Researcher: The target is an SDR family oxidoreductase from Escherichia, possibly one domain of it: MLMKVRINSYIINTAGVLIKKPIDALTFNEVNSLIGINYVGAVNIAIAAKKYLKKSSGMLLNFTSSSYTRGRSYYALYSSSKAAIVNFTQAIAEEWTSDNIKVNCINPERTATPMRTSNFGVEPSDLLLDPKDVALTSLKVLGSNRTGLIVDIRKDGR

The starting minibinder is: SDDVIEQYGNVYVVRFDDSSDDDLKELAEKILRAAYQIMDPDDREAFLEAIKEIDLDEVVEEVREELSN

Predicted complex (target, then binder):
Amino acid sequence: MLMKVRINSYIINTAGVLIKKPIDALTFNEVNSLIGINYVGAVNIAIAAKKYLKKSSGMLLNFTSSSYTRGRSYYALYSSSKAAIVNFTQAIAEEWTSDNIKVNCINPERTATPMRTSNFGVEPSDLLLDPKDVALTSLKVLGSNRTGLIVDIRKDGR
Amino acid sequence: SDDVIEQYGNVYVVRFDDSSDDDLKELAEKILRAAYQIMDPDDREAFLEAIKEIDLDEVVEEVREELSN
């Protein structure tokens, strides 16, 4: 019999800071803190985790946000730090295939649909993030052998 | 099973010798906390209210069905 659902040794990075301000209202300390926690912290976690993940053939799971594809007003540093995590995830997933380490990234916010990127017509109920979809999709990624994915949470069928 | 999830500040280290339904539910809760911490603050209150309605037994069952295929 096969072990069909298996969640092995994984590192899940939940560290993150969101600061919503006009860019010129950010203080020097806020700029450095946001980049340090969101991006440098994620890099340091990956570096420290590699030896454990290699030993276990495990997975590093990072988190981004829907702003990773397109910056938004008041989120300039936040969105850019999250885009950096996406790019970093893709790069180390490729580097670590020889070590049997998987690296994936979850976007727990709804992806901008064609309606958002091409303009309006969006129904409010279809825009709400459903925690069930977050949990389902994330656990399925953790139980898989896939790597290098940037997984956008989508509402289950209606 | 008692030591399958360890927390070091904002980093969760998850280890499984054996996976149980309770282990998967605990992992789901950690994932939801991660999502809450990084989401747009304007969405957080609605997200927390929606969490109260989740049937985690159903989530785990669906995950096991998906991965068994």
């Amino acid at each position: 019999m096969l072990m069909k659902v298996r969640i092995n040794s994984y590192i899940i990075n939940t560290a993150g800071v969101l600061i919503k301000k006009p860019i010129d209202a950010l203080t020097f300390n806020e700029v450095n803190s946001l980049i340090g926690i969101n991006y440098v912290g994620a890099v340091n976690i990956a570096i420290a985790a590699k030896k454990y993940l290699k030993k276990s053939s495990g997975m590093l799971l990072n988190f981004t946000s829907s702003s990773y594809t397109r910056g938004r007003s008041y989120y300039a540093l936040y969105s850019s730090s999250k885009a950096a995590i996406v790019n970093f995830t893709q790069a180390i997933a490729e580097e670590w295939t020889s070590d049997n380490i998987k690296v994936n990234c979850i976007n727990p916010e709804r992806t901008a649909t064609p309606m958002r990127t091409s303009n309006f017509g969006v129904e409010p109920s279809d825009l709400l993030l459903d925690p069930k979809d977050v949990a389902l999709t994330s656990l399925k990624v953790l139980g898989s052998n896939r790597t290098g994915l940037i997984v956008d949470i989508r509402k289950d069928g209606r | 099973s008692d030591d399958v999830i360890e927390q070091y500040g904002n980093v969760y280290v998850v280890r499984f010798d054996d996976s149980s339904d309770d282990d998967l539910k605990e992992l789901a809760e950690k994932i939801l906390r991660a999502a809450y911490q990084i989401m747009d603050p304007d969405d957080r209150e609605a997200f927390l209210e929606a969490i109260k309605e989740i049937d985690l037994d159903e989530v785990v069952e669906e995950v096991r069905e998906e991965l068994s295929n």

Modeller: Every structure and binding outcome here is a prediction, with no measurement behind it.

Researcher: Assess whether L24Q with R64S in the binder damages binding.

Modeller: It does; predicted binding suffers badly. Position 24 only grazes target L139 in either form, and position 64 has no lasting contact. Binder M39 and D40 lose target E109 while binder D43 gains a salt bridge to target R110, which hardly explains so large a drop.

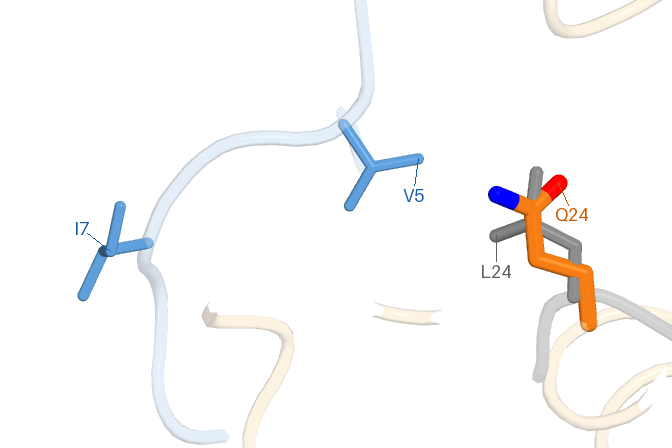
L24Q near target V5 and I7, with the old side chain gray, the new one orange and target residues blue. The close-ups each come from a single predicted structure, whose polar contacts are dashed; the text counts only contacts that most of the models share.

Researcher: Were the binder to carry Y12N, F16Y, L27F and L67Y, how would it fare?

Modeller: Likely worse than the starting design. Y16 and Y67 add hydrogen bonds, but N12 loses the backbone bond to target I12 and the packing against target T14. Binder N10 and V14 lose backbone bonds too, so weakened strand pairing may outweigh the gains.

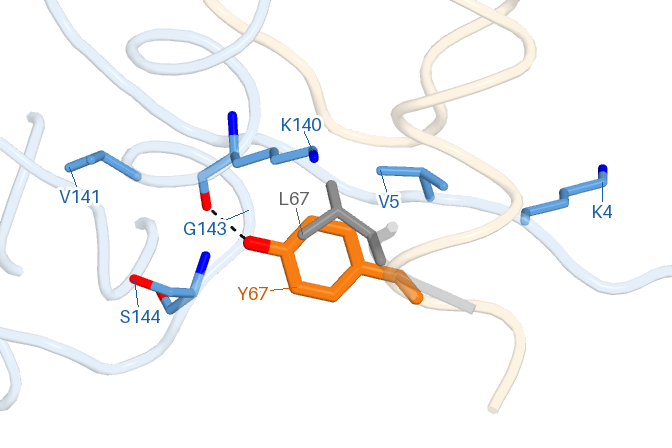
L67Y with target K140, G143 and S144.

Researcher: Might the V14Y, V63E, R64V mutant bind more poorly?

Modeller: Yes, much poorer binding is expected. Y14 keeps its backbone bond to target Y10, and V64 reaches target V5. However, E63 gives up target L136 and puts a charge beside target L139, plausibly a costly change. Binder E58 also loses its salt bridge to target K132.

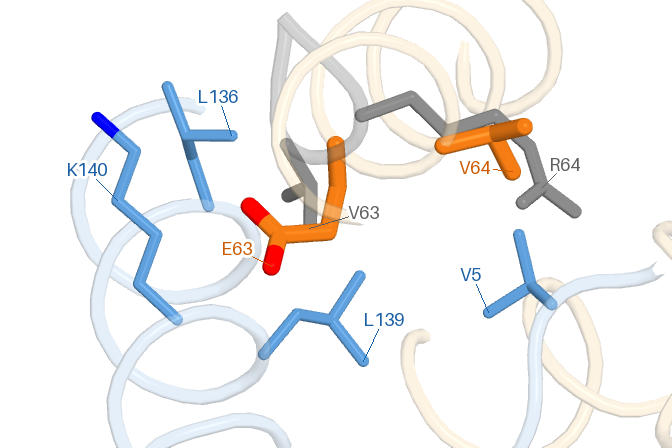
V63E and R64V with target V5, L136, L139 and K140.

Researcher: What is your verdict on L24F, I31F and S68R: help, hindrance or neither?

Modeller: A severe predicted hindrance. Binder I31 sits against target S138 and L139, where a ring might crowd the fit, but the mutant has no reliable placement, so its contacts cannot identify a cause.

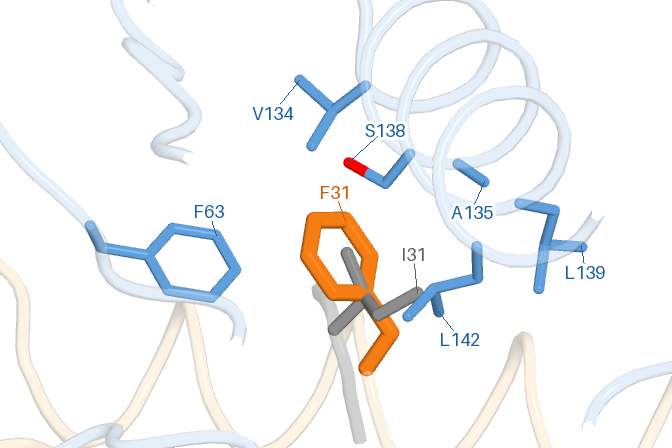
I31F laid onto the earlier design's pose, near target S138, L139 and L142.

Researcher: Does D17A with F47L strengthen binding?

Modeller: No, modelled binding weakens. A17 loses only a faint contact with target R6, and L47 meets target L129 and P131 just as the phenylalanine does. Elsewhere, binder Y12 and A34 lose target T14 and F63 respectively, but the cause is unclear.

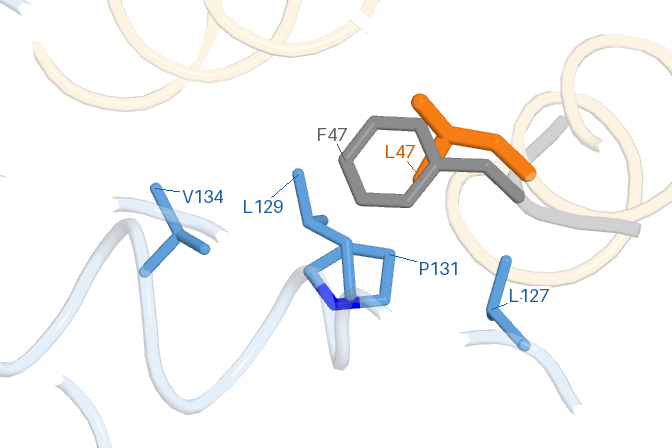
F47L with target L129, P131 and V134.

Researcher: Assess whether V11T, Y12K, A34T and F47L damage binding.

Modeller: They do in the prediction, and the binder shifts. T11 leaves target I45, K12 loses the backbone bond to target I12, and L47 loses target L129, while T34 keeps its partners. Polar replacements may suit this largely nonpolar strand surface poorly.

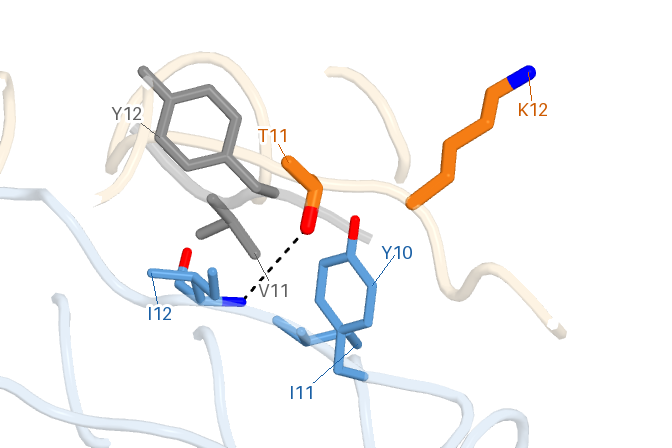
V11T and Y12K near target Y10, I11 and I12, with the old binder laid onto the new pose.

Researcher: With L27F and A50P, how would the binder fare?

Modeller: Likely worse. P50 still rests on target P131, but F27 retains only L139 of the target's L139 and L142 pair. Both F27 mutants lose L142, suggesting that leucine fits better. Proline could also strain the binder's second helix.

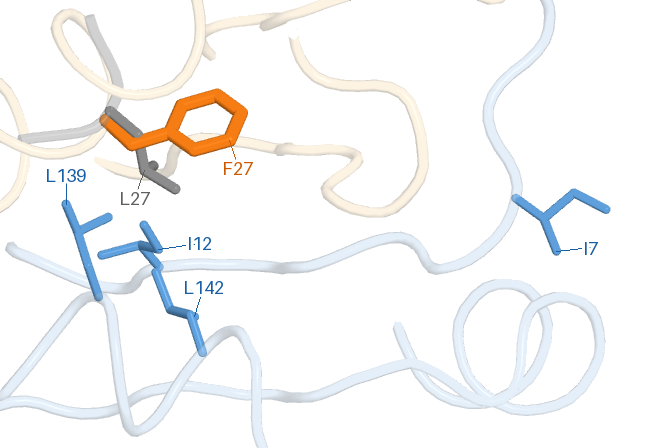
L27F with target L139 and L142.

Researcher: Might V14L with I31Q bind more poorly?

Modeller: Yes, that is expected, and the binder moves. L14 loses the backbone bond to target Y10, while Q31 trades target L139 for F63. Burying a polar amide among those hydrophobic residues is probably unfavorable, though either replacement could be responsible.

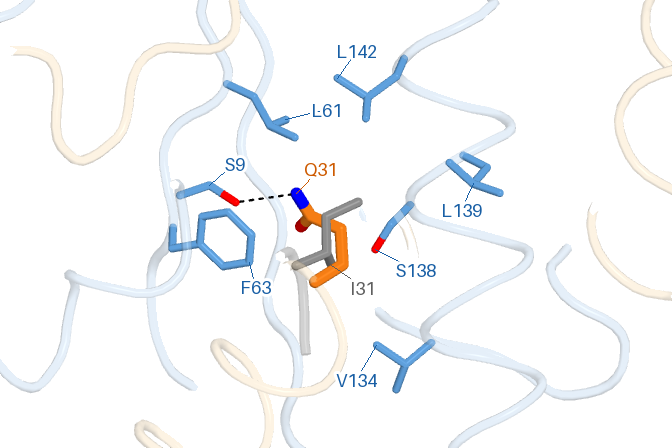
I31Q with target F63, S138 and L139.

Researcher: Are I38V, D42E, V63F and N69Q a help or a hindrance?

Modeller: A predicted help, and this mutant becomes the working design. V38 keeps its backbone bond to target Y78 and exchanges target F63 for T64. The longer E42 hydrogen-bonds to target Y75 and touches F120, while Q69 stays clear. Binder F63 lies against target L139 and K140, as E63 does, but an uncharged ring may suit that surface better. No replacement can be credited alone.

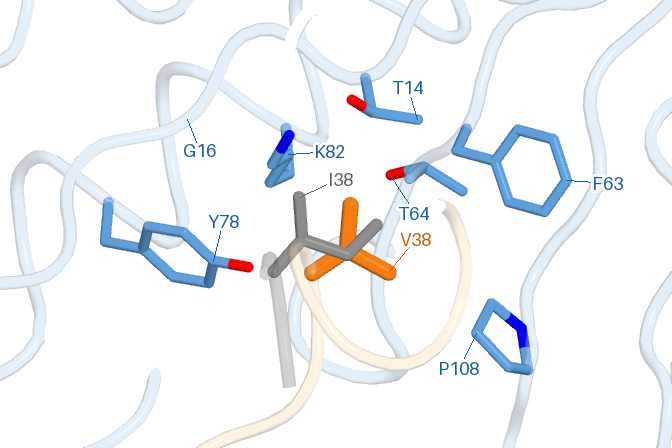
I38V with target F63, T64, Y78 and P108.

Researcher: Do D2N, V14I, D18M and A35G strengthen binding?

Modeller: No, predicted binding stays about the same, so the working design stands. I14 gains a backbone bond to target Y10 and packing against I12. Perhaps offsetting that, M18 forfeits a salt bridge to target R6, and G35 leaves target P108. N2 stays off the target.

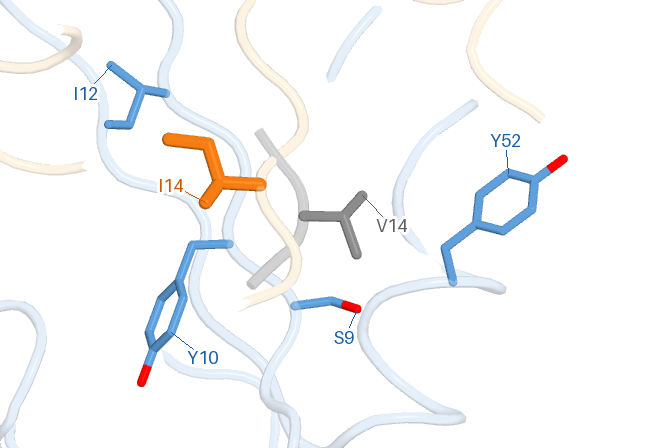
V14I with target Y10 and I12.

Researcher: Assess whether D2W, V11I, I31F and E66I damage binding.

Modeller: They do; modelled binding falls. W2 makes no stable contact, I11 reaches target I45, and F31 spreads onto target I12, L61 and F63, so more contact need not mean a better fit. I66 cannot keep the glutamate's salt bridge to target K140, another possible cost.

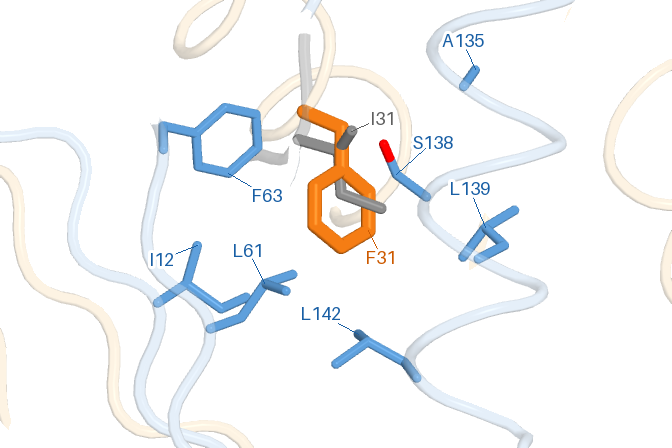
I31F with target I12, L61, F63 and L139.

Researcher: How would a binder carrying K30R and A46G fare?

Modeller: Likely on par with the working design, which stays. R30 only brushes target I12, and position 46 skims target L128 before and after, so both seem peripheral here.

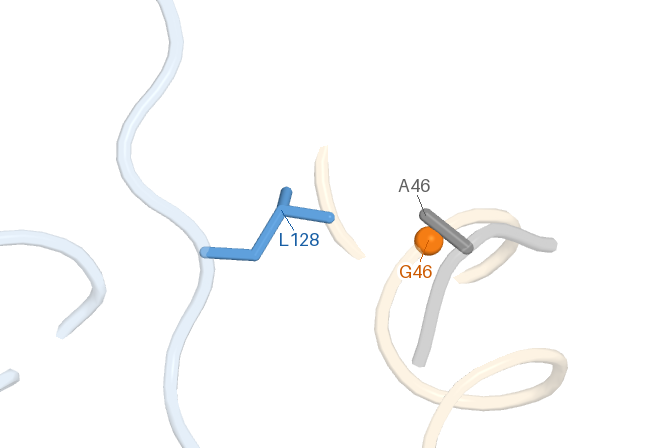
A46G beside target L128.

Researcher: Might N10L with L67M bind more poorly?

Modeller: No, it should bind better, and it becomes the working design. M67 reaches target G143, where the leucine has no lasting contact. L10, in a binder loop, loses the asparagine's faint contacts with target N13 to A15. These small changes leave the gain largely unexplained.

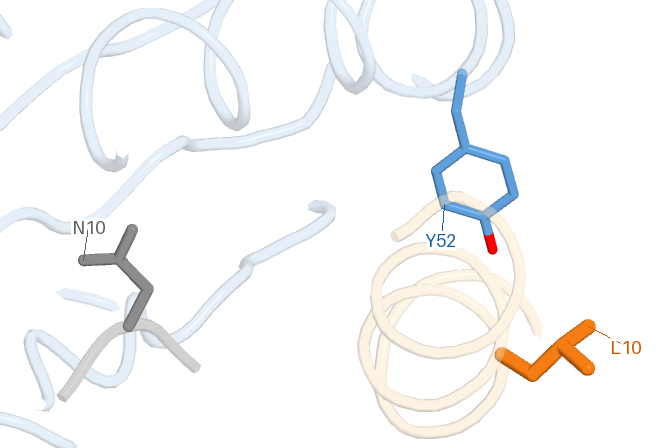
N10L near target Y52, with the old binder laid onto the new pose.

Researcher: What is your verdict on F16M, D18M and Q37N?

Modeller: A predicted help, and all are carried forward. M16 leaves target G143, forms a backbone bond with target N8 and lies against Y10. M18 bonds to the backbone of target R6, while N37 stays marginal. The binder's first strand also gains target V17, L18 and K21. Longer strand pairing is a plausible reason, though the earlier mutant containing D18M shows no gain.

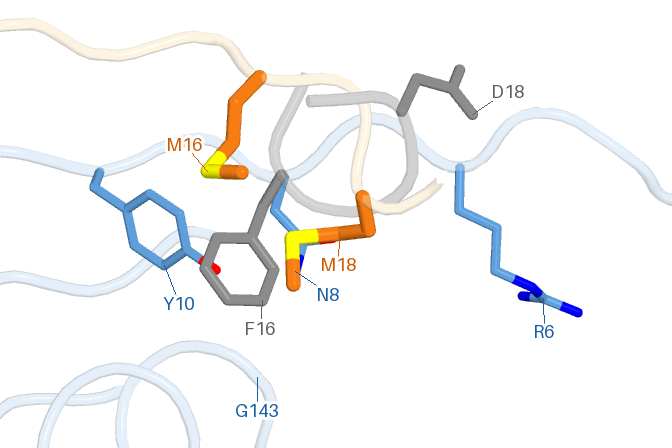
F16M and D18M with target R6, N8, Y10 and G143, with the old binder laid onto the new pose.

Researcher: Do Y12R, A34L and D40E strengthen binding?

Modeller: No, predicted binding weakens. E40 preserves the salt bridge to target R72, and L34 swaps target F63 for I12. R12 keeps its backbone bond but loses the ring's packing against target I12 and T14. Every position 12 replacement loses T14, which suggests the tyrosine matters.

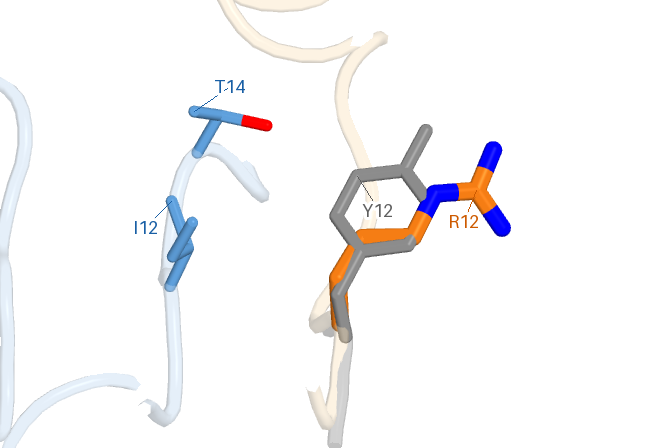
Y12R with target I12 and T14.

Researcher: Assess whether L10N, V14I, A35G and I51V damage binding.

Modeller: They do in the model. In the working design, L10 now makes backbone bonds with target T14 and A15, and N10 keeps only T14. G35 loosens from target P108, I14 moves its packing from target Y10 to I12, and V51 retains target P131. Binder M18 also loses its bond to target R6, so frayed pairing may contribute.

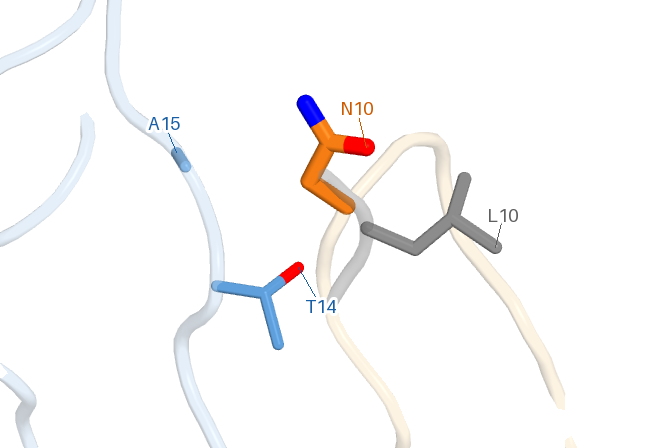
L10N with target T14 and A15.

Researcher: Which design is best overall, and what does this target want?

Modeller: The best carries N10L, F16M, D18M, Q37N, I38V, D42E, V63F, L67M and N69Q. It is predicted to bind far better than the start, with a confidently modelled interface: SDDVIEQYGLVYVVRMDMSSDDDLKELAEKILRAAYNVMDPEDREAFLEAIKEIDLDEVVEEFREEMSQ

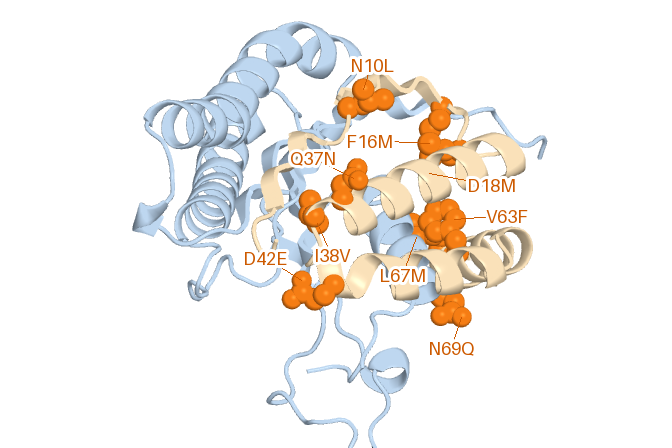
The final complex, with the target pale blue, the binder pale orange and side chains differing from the start as orange spheres.

Modeller: The predictions favor extended backbone pairing between binder residues 4 to 18 and target R6 to K20, with aromatic Y8 and Y12 and nonpolar V11, V13, V14 and M16 alongside. The target helix from P131 to L142 appears to want hydrophobic partners: aliphatic L27, I31 and L32, and aromatic F47 and F63. Small binder A34 and A35 fit against target F63 and P108. Around the edge, acidic binder D40, D43, E62 and E66 meet target R72, R110, K132 and K140 respectively.

Although replacements always come in groups, the predictions argue against disrupting the strand pairing, replacing binder Y12 or F47, putting rings at binder positions 27 or 31, and placing polar or charged side chains at 31 or 63.